Engineer: The site on this Actinomycetes CutC protein (family PF03932) mixes small hydrophobic side chains with arginines, acids and loop backbone. How does a binder cover the nonpolar patches while accommodating the charges?

The target sequence is: MAAVSTDGSGLGRVVVELCVGDLAGIDTARSAGADRVEFCRDLSCGGLTPDPAEISEALSRCPSGGLQVLIRSRPGDFVYGDDEIEAMCAQIRAIRAEHDRWIAESSGEDAAAAAAPRLGFVVGALTPDLRIDARATARFVAAAGPHRLTFHRAFDQVVDQAAGLEDLVRLGYERVLTTGGHAAVADLPGLSALVEQAVDRLVILASGGLRSGNVAAALSATGAREVHMRAPADDGERTDPEEARRVVDAVRHRFRV

The starting 80-residue minibinder is: SNKILEVTPIQLANFAEGLAKIAQIGLRNLEMAAEKNGGKVTEQDIKDTADLLDLFFSIAFKFFPAELKESSAARKKAKQ

The two are predicted to dock like this:
Amino acid sequence: MAAVSTDGSGLGRVVVELCVGDLAGIDTARSAGADRVEFCRDLSCGGLTPDPAEISEALSRCPSGGLQVLIRSRPGDFVYGDDEIEAMCAQIRAIRAEHDRWIAESSGEDAAAAAAPRLGFVVGALTPDLRIDARATARFVAAAGPHRLTFHRAFDQVVDQAAGLEDLVRLGYERVLTTGGHAAVADLPGLSALVEQAVDRLVILASGGLRSGNVAAALSATGAREVHMRAPADDGERTDPEEARRVVDAVRHRFRV
Amino acid sequence: SNKILEVTPIQLANFAEGLAKIAQIGLRNLEMAAEKNGGKVTEQDIKDTADLLDLFFSIAFKFFPAELKESSAARKKAKQ
């Protein structure tokens, strides 16, 4: 059951996306009141594409804002060869097929489609000189069909992020997941600049060490409308239910300045 | 003689959805260019959008379905 969010601050509602590595993490995110999840496996290496066999169950358990699926076939860099791009496209198509099956197996074809959880793909590729790979993007767009794309933390390796943002807008991305800089932690001035540049053309999904203790200040400093974090348990793999609740609460209860 | 291509309804729907998305991306790019220039679209904006669509459509045709690559006549017709 999706939590009802009230944002009495007058700042508008902010989307909270939790990155989770298993189905139990999806349950934890939903119970905590997160709006959306990014579903991965093997979070110890930064995340890889989850098993397509788990997608039907993930769709049934995800929050009302839907399911974002990481497409990342290997650890390491984001400069992919042709065979690697094709493998990623095959993963996209397999996951689309699971979403199609989920809809087909629900009663009431038109009503079920209207109620289906949103599916999106978190996918990105860079050229060897660390720019957005437009040719790879064309293949991802074709494979994803109607489903929107989020560019992931590979964006933090793009040297000229202002130009990179314009590339993502032109290529039809919905969202970019970024620290706003080149480090592992949020760069609040960089995030603020990207939010201002993007306006309503691309969603900036703010990331980088965001936790219950710092997320409200980060939102105030940047104007970001979406935030992303893992809420990690002590083992670094599971989602901590207490931190998940605290980070959602911190976002929901921030005050207008 | 031309080969008969057997395409499932799901393959056809997926291909059509991909083409529709590519067109939507092109249209959005033109809309954003117009908003930036007070409702006007320059020749360069049109060329930039055409180049993007050419890239995206050529990729879509190349990879769906493999049988489409066997028809050089169909490929030539898709080219401007």

Analyst: It starts by laying two helices against the site. All structures and outcomes here are computed, not measured. Each mutant is compared with the reference, the best design so far.

Engineer: What does Phe56Arg/Ile59Tyr/Phe63Leu do to the binder?

Analyst: Predicted binding is far weaker, with no reliable pose. The original three side chains, on the second helix, cover target Ala138, Leu171, Arg135 and Arg139. Adding positive charge here may be costly, but no single substitution can be blamed.

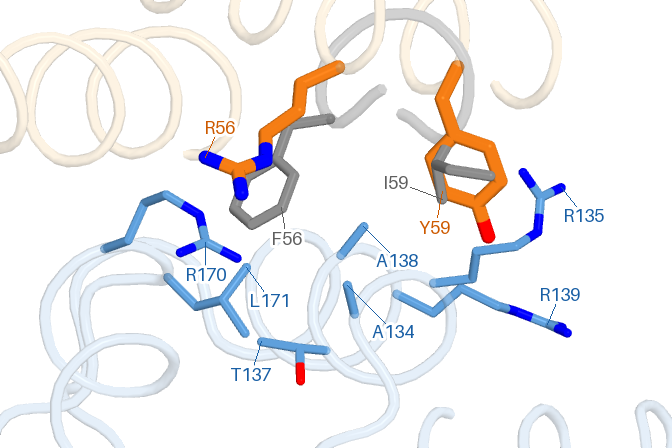
Phe56Arg and Ile59Tyr overlaid on the earlier pose near target Ala138, Arg139 and Leu171, with old side chains gray, new ones orange and target residues blue. Here and below, any dashes link polar atoms that lie close in one sampled model; the description keeps to bonds found in a majority of the models.

Engineer: And Asn29His, on the first helix?

Analyst: The modelled interaction gets much weaker, and placement becomes uncertain. Binder Asn29 rests against target Arg170 and hydrogen-bonds to its backbone, a geometry that a bulkier ring probably cannot reproduce.

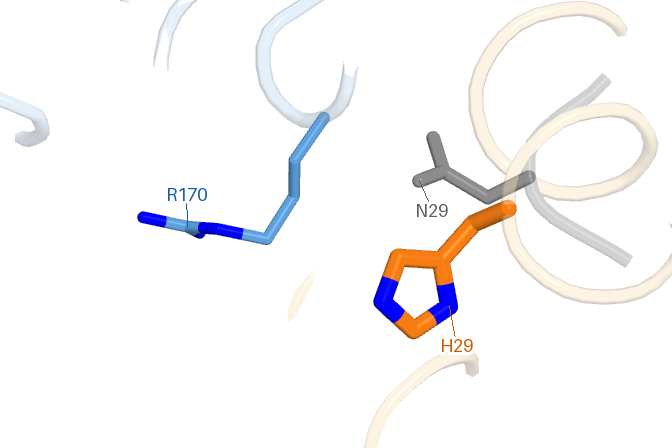
Asn29His beside target Arg170.

Engineer: How does Phe56Leu fare alone?

Analyst: It is predicted to bind far worse, without a dependable pose. The binder's phenylalanine spans target Ala138 and Leu171. Leucine is also hydrophobic, but may lack the reach.

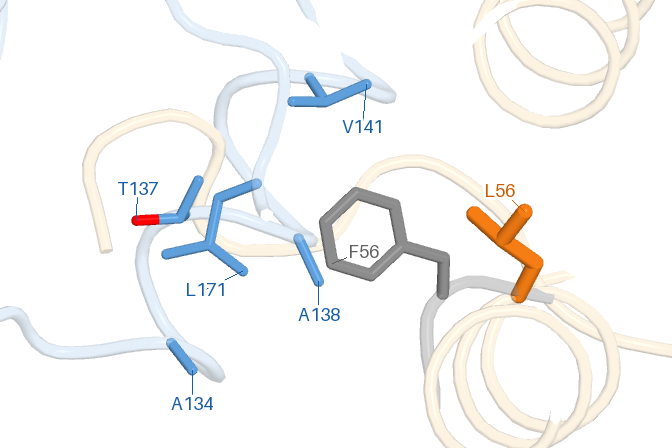
Phe56Leu overlaid on the earlier pose near target Ala138, Val141 and Leu171.

Engineer: What about Ile59Lys?

Analyst: Predicted affinity is much lower, and the docking is again unreliable. Binder Ile59 lies against target Ala138, Arg135 and Arg139, so lysine would plausibly be repelled by the arginines.

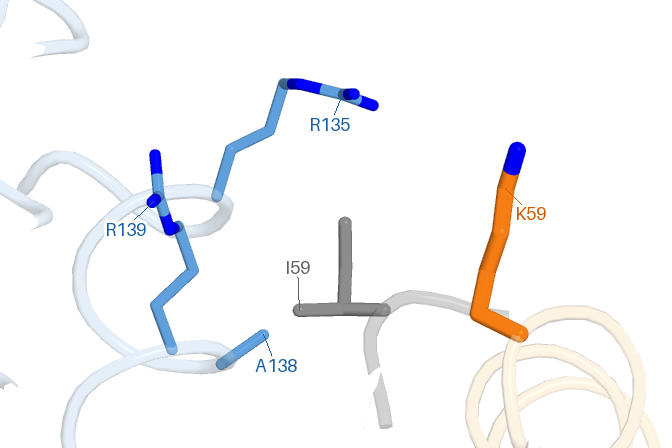
Ile59Lys overlaid on the earlier pose near target Arg135, Ala138 and Arg139.

Engineer: And Arg28Leu/Phe56Leu/Phe63Leu?

Analyst: Predicted binding weakens sharply, leaving no trustworthy pose. Binder Arg28 only grazes target Arg201, while the phenylalanines cover target Ala138, Leu171 and Arg139. Phe56Leu does similar damage alone, so we learn little about the other two.

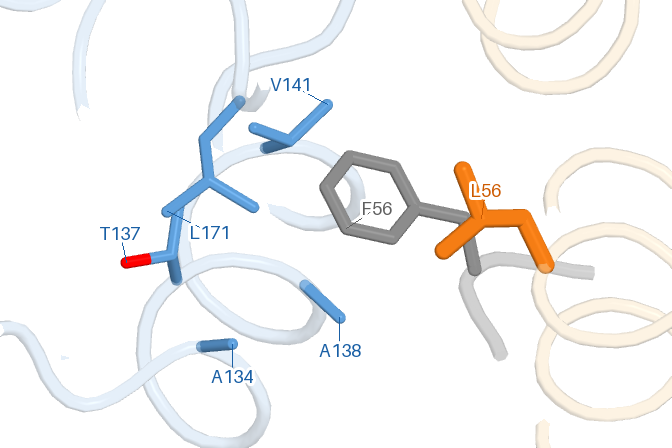
Phe56Leu overlaid on the earlier pose near target Ala138 and Leu171.

Engineer: What happens with Phe63Glu?

Analyst: The modelled interaction gets stronger, and this becomes the reference. The local contacts don't explain it: the ring's packing on target Arg139 gives way to an acid near target Glu86. Elsewhere, binder Ile10 and Asn14 engage target Asp100, the asparagine by a hydrogen bond, while binder Glu17 loses its salt bridge to target Arg96. That rearrangement may contribute.

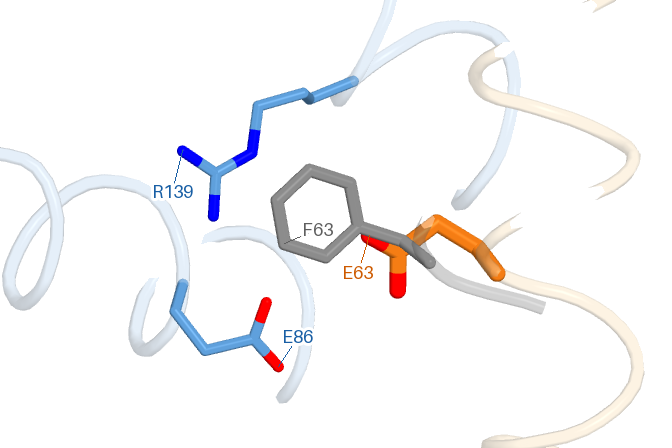
Phe63Glu near target Glu86 and Arg139.

Engineer: On that background, what does Lys21His/Ile59Leu/Pro65Asp do?

Analyst: Predicted affinity is higher, so all three carry forward into a new reference. Binder Lys21 hydrogen-bonds to the backbone of target Gly145 and His147, whereas histidine bonds to that of target Gly172 and leans on target Arg148. Binder Leu59 keeps contact with target Ala138 and Arg139, and position 65 makes no lasting contact either way. The pose shifts, and binder Glu63 now forms a salt bridge with target Arg93. The credit cannot be divided among the substitutions.

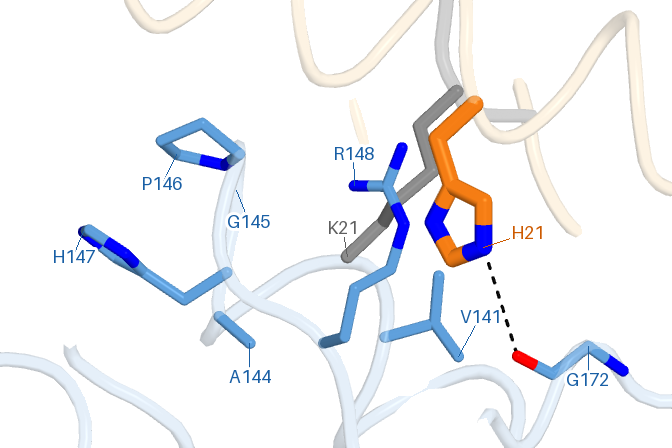
Lys21His near target Gly145, His147, Arg148 and Gly172.

Engineer: What does Arg28Lys do?

Analyst: Predicted binding is about the same, so the reference stays. The binder's lysine keeps the contact with target Val169 and drops the one with target Arg201, which appears dispensable.

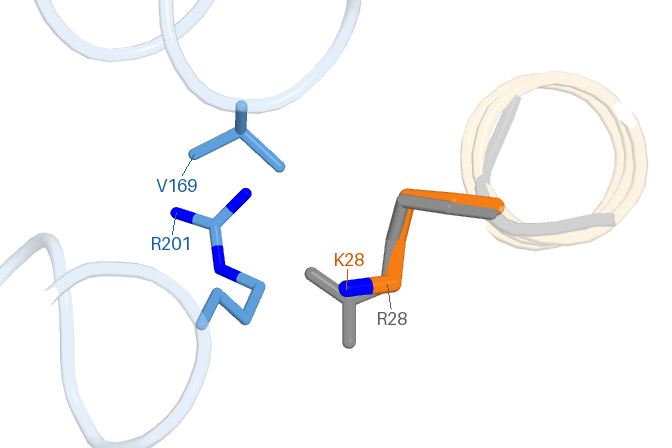
Arg28Lys beside target Val169 and Arg201.

Engineer: And Ile25Met?

Analyst: Predicted affinity hardly moves, and isoleucine is kept. Both side chains sit on target Leu171 and Gly172, suggesting that either hydrophobic shape serves.

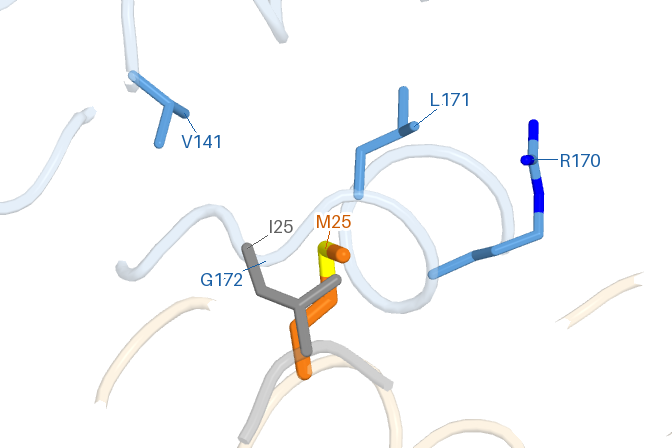
Ile25Met against target Leu171 and Gly172.

Engineer: How about Ile10Gln/Asn14Trp/Ile25Gln?

Analyst: This mutant is predicted to bind much worse. The pose shifts, binder position 10 leaves target Glu109, and the tryptophan touches target Asp100 without the asparagine's hydrogen bond. Binder Gln25 loses target Leu171. A polar group at that nonpolar spot could be costly, though the effects are entangled.

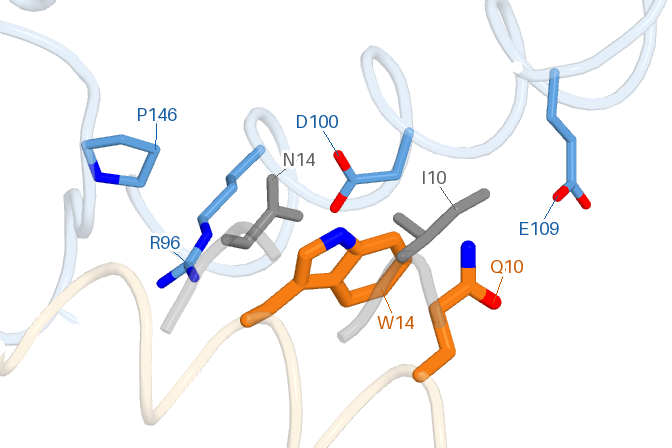
Asn14Trp and Ile10Gln near target Asp100, Glu109 and Pro146.

Engineer: What comes of Glu63Lys?

Analyst: The modelled interaction gets far weaker. The binder's glutamate pairs with target Arg93 and rests on target Ala142 and Ala143. Lysine finds a salt bridge with target Glu86, but puts positive charge beside that arginine, and the repulsion probably dominates.

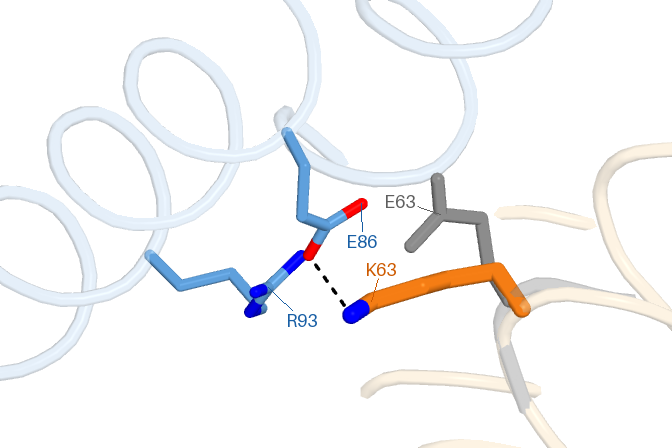
Glu63Lys near target Glu86 and Arg93, with the old binder overlaid on the new pose.

Engineer: And Arg28Ala/Leu59Ile/Glu63Lys?

Analyst: Predicted affinity is lower. Binder Ala28 gives up target Val169 and Arg201, while Ile59 keeps the leucine's contacts. Binder Lys63 again crowds target Arg93 and is the likely culprit, although the contacts don't show why the drop is smaller than with lysine alone.

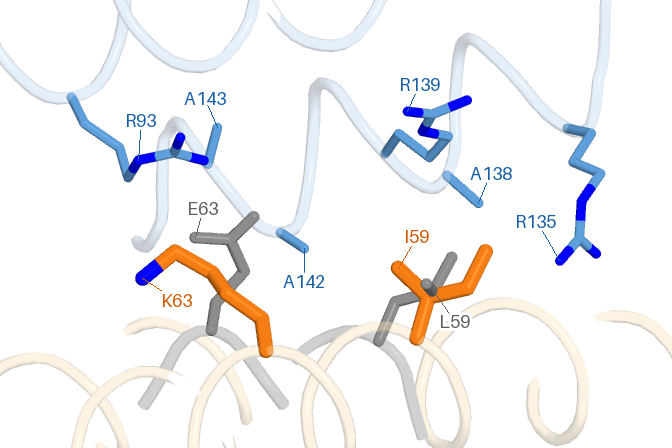
Leu59Ile and Glu63Lys near target Arg93, Ala138 and Arg139.

Engineer: What about Ile10Tyr/Leu55Arg/Leu59Ser?

Analyst: Predicted binding is essentially unchanged, and the reference stands. Binder Tyr10 touches target Asp100 instead of Glu109. Binder Arg55 still contacts target Ala138, while Ser59 retains only target Arg139. So position 59 need not be large or hydrophobic, at least in this combination.

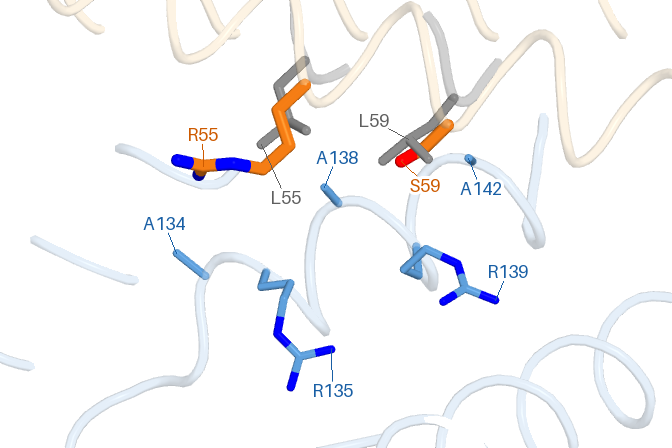
Leu59Ser and Leu55Arg near target Ala138 and Arg139.

Engineer: How does Phe56Met fare?

Analyst: The modelled interaction holds steady, and phenylalanine stays. Methionine covers target Ala138 and Val141 just as the ring does in this pose. Its length and flexibility may supply what leucine lacks, though the leucine mutants have a different background.

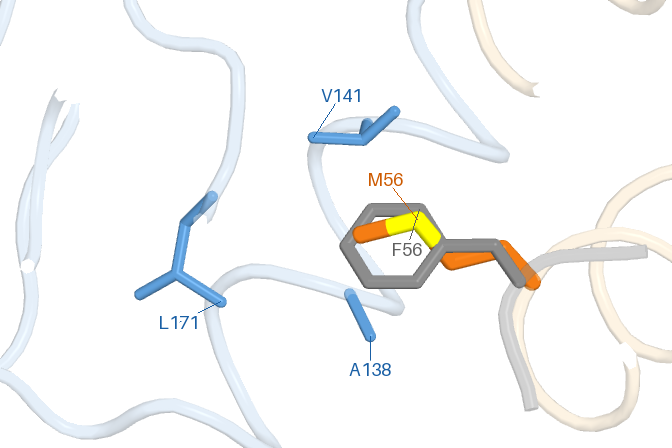
Phe56Met near target Ala138, Val141 and Leu171.

Engineer: And Glu63Tyr?

Analyst: It is predicted to bind about equally well and is not adopted. The salt bridge to target Arg93 goes, but tyrosine hydrogen-bonds to target Glu86 and lies against target Cys89, Arg139, Ala142 and Ala143, which may compensate.

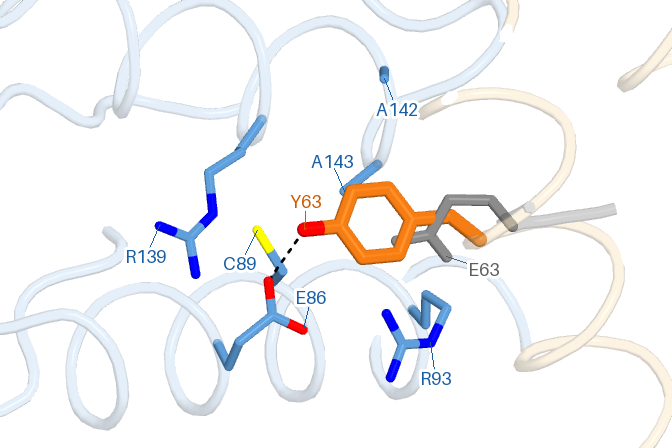
Glu63Tyr among target Glu86, Cys89, Arg93 and Arg139.

Engineer: What does Glu63Ala do?

Analyst: Predicted affinity stays level, leaving the reference in place. Alanine only brushes target Arg93, Ala142 and Ala143, so neither the salt bridge nor extensive packing seems necessary. Avoiding positive charge apparently matters more.

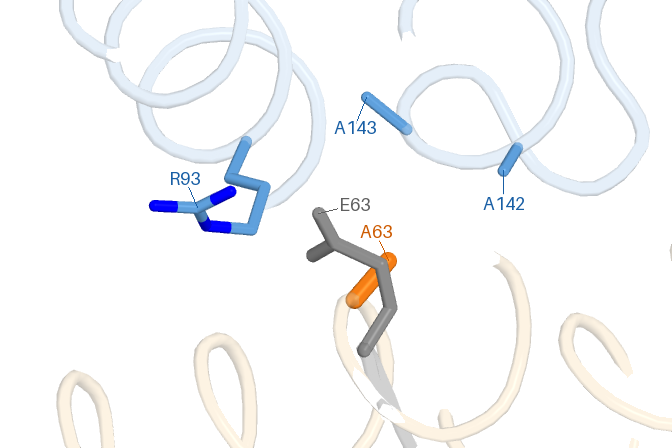
Glu63Ala near target Arg93, Ala142 and Ala143.

Engineer: And Ile10Tyr/Asn14Gln/Glu17Phe?

Analyst: There is no appreciable change in predicted binding, so none is kept. Binder Tyr10 contacts target Ile103 and hydrogen-bonds to target Asp100, perhaps replacing the bond lost at binder position 14. Binder Gln14 and Phe17 both stay on target Pro146.

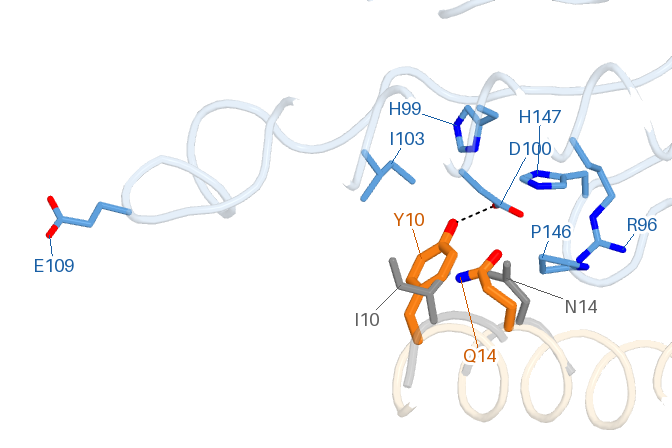
Ile10Tyr and Asn14Gln near target Asp100, Ile103 and Pro146.

Engineer: Which design comes out best overall?

Analyst: The one carrying Lys21His/Ile59Leu/Phe63Glu/Pro65Asp. It is predicted to bind far better than the start, with a confidently modelled interface.

Its sequence is: SNKILEVTPIQLANFAEGLAHIAQIGLRNLEMAAEKNGGKVTEQDIKDTADLLDLFFSLAFKEFDAELKESSAARKKAKQ

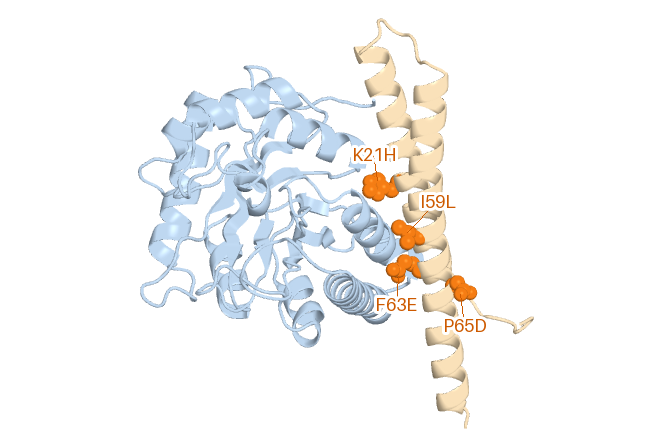
The final complex, with the target pale blue, the binder pale orange and side chains that differ from the start as orange spheres.

Engineer: So what does this target want from a binder?

Analyst: On the binder's first helix, the predictions favor Asn29 against the backbone of target Arg170, and isoleucine or methionine at 25 over target Leu171. His21 suits the target's loops, though its contribution is never isolated. Positions 10, 14, 17 and 28 allow some variation.

On the second helix, they favor a hydrophobic side chain with reach at 56, phenylalanine or methionine, over target Ala138 and Val141. Position 59 does well uncharged, as with leucine, and 63 accepts glutamate, tyrosine or alanine. They disfavor histidine at 29, leucine at 56, and lysine at 59 or 63, where the binder faces the target's arginines.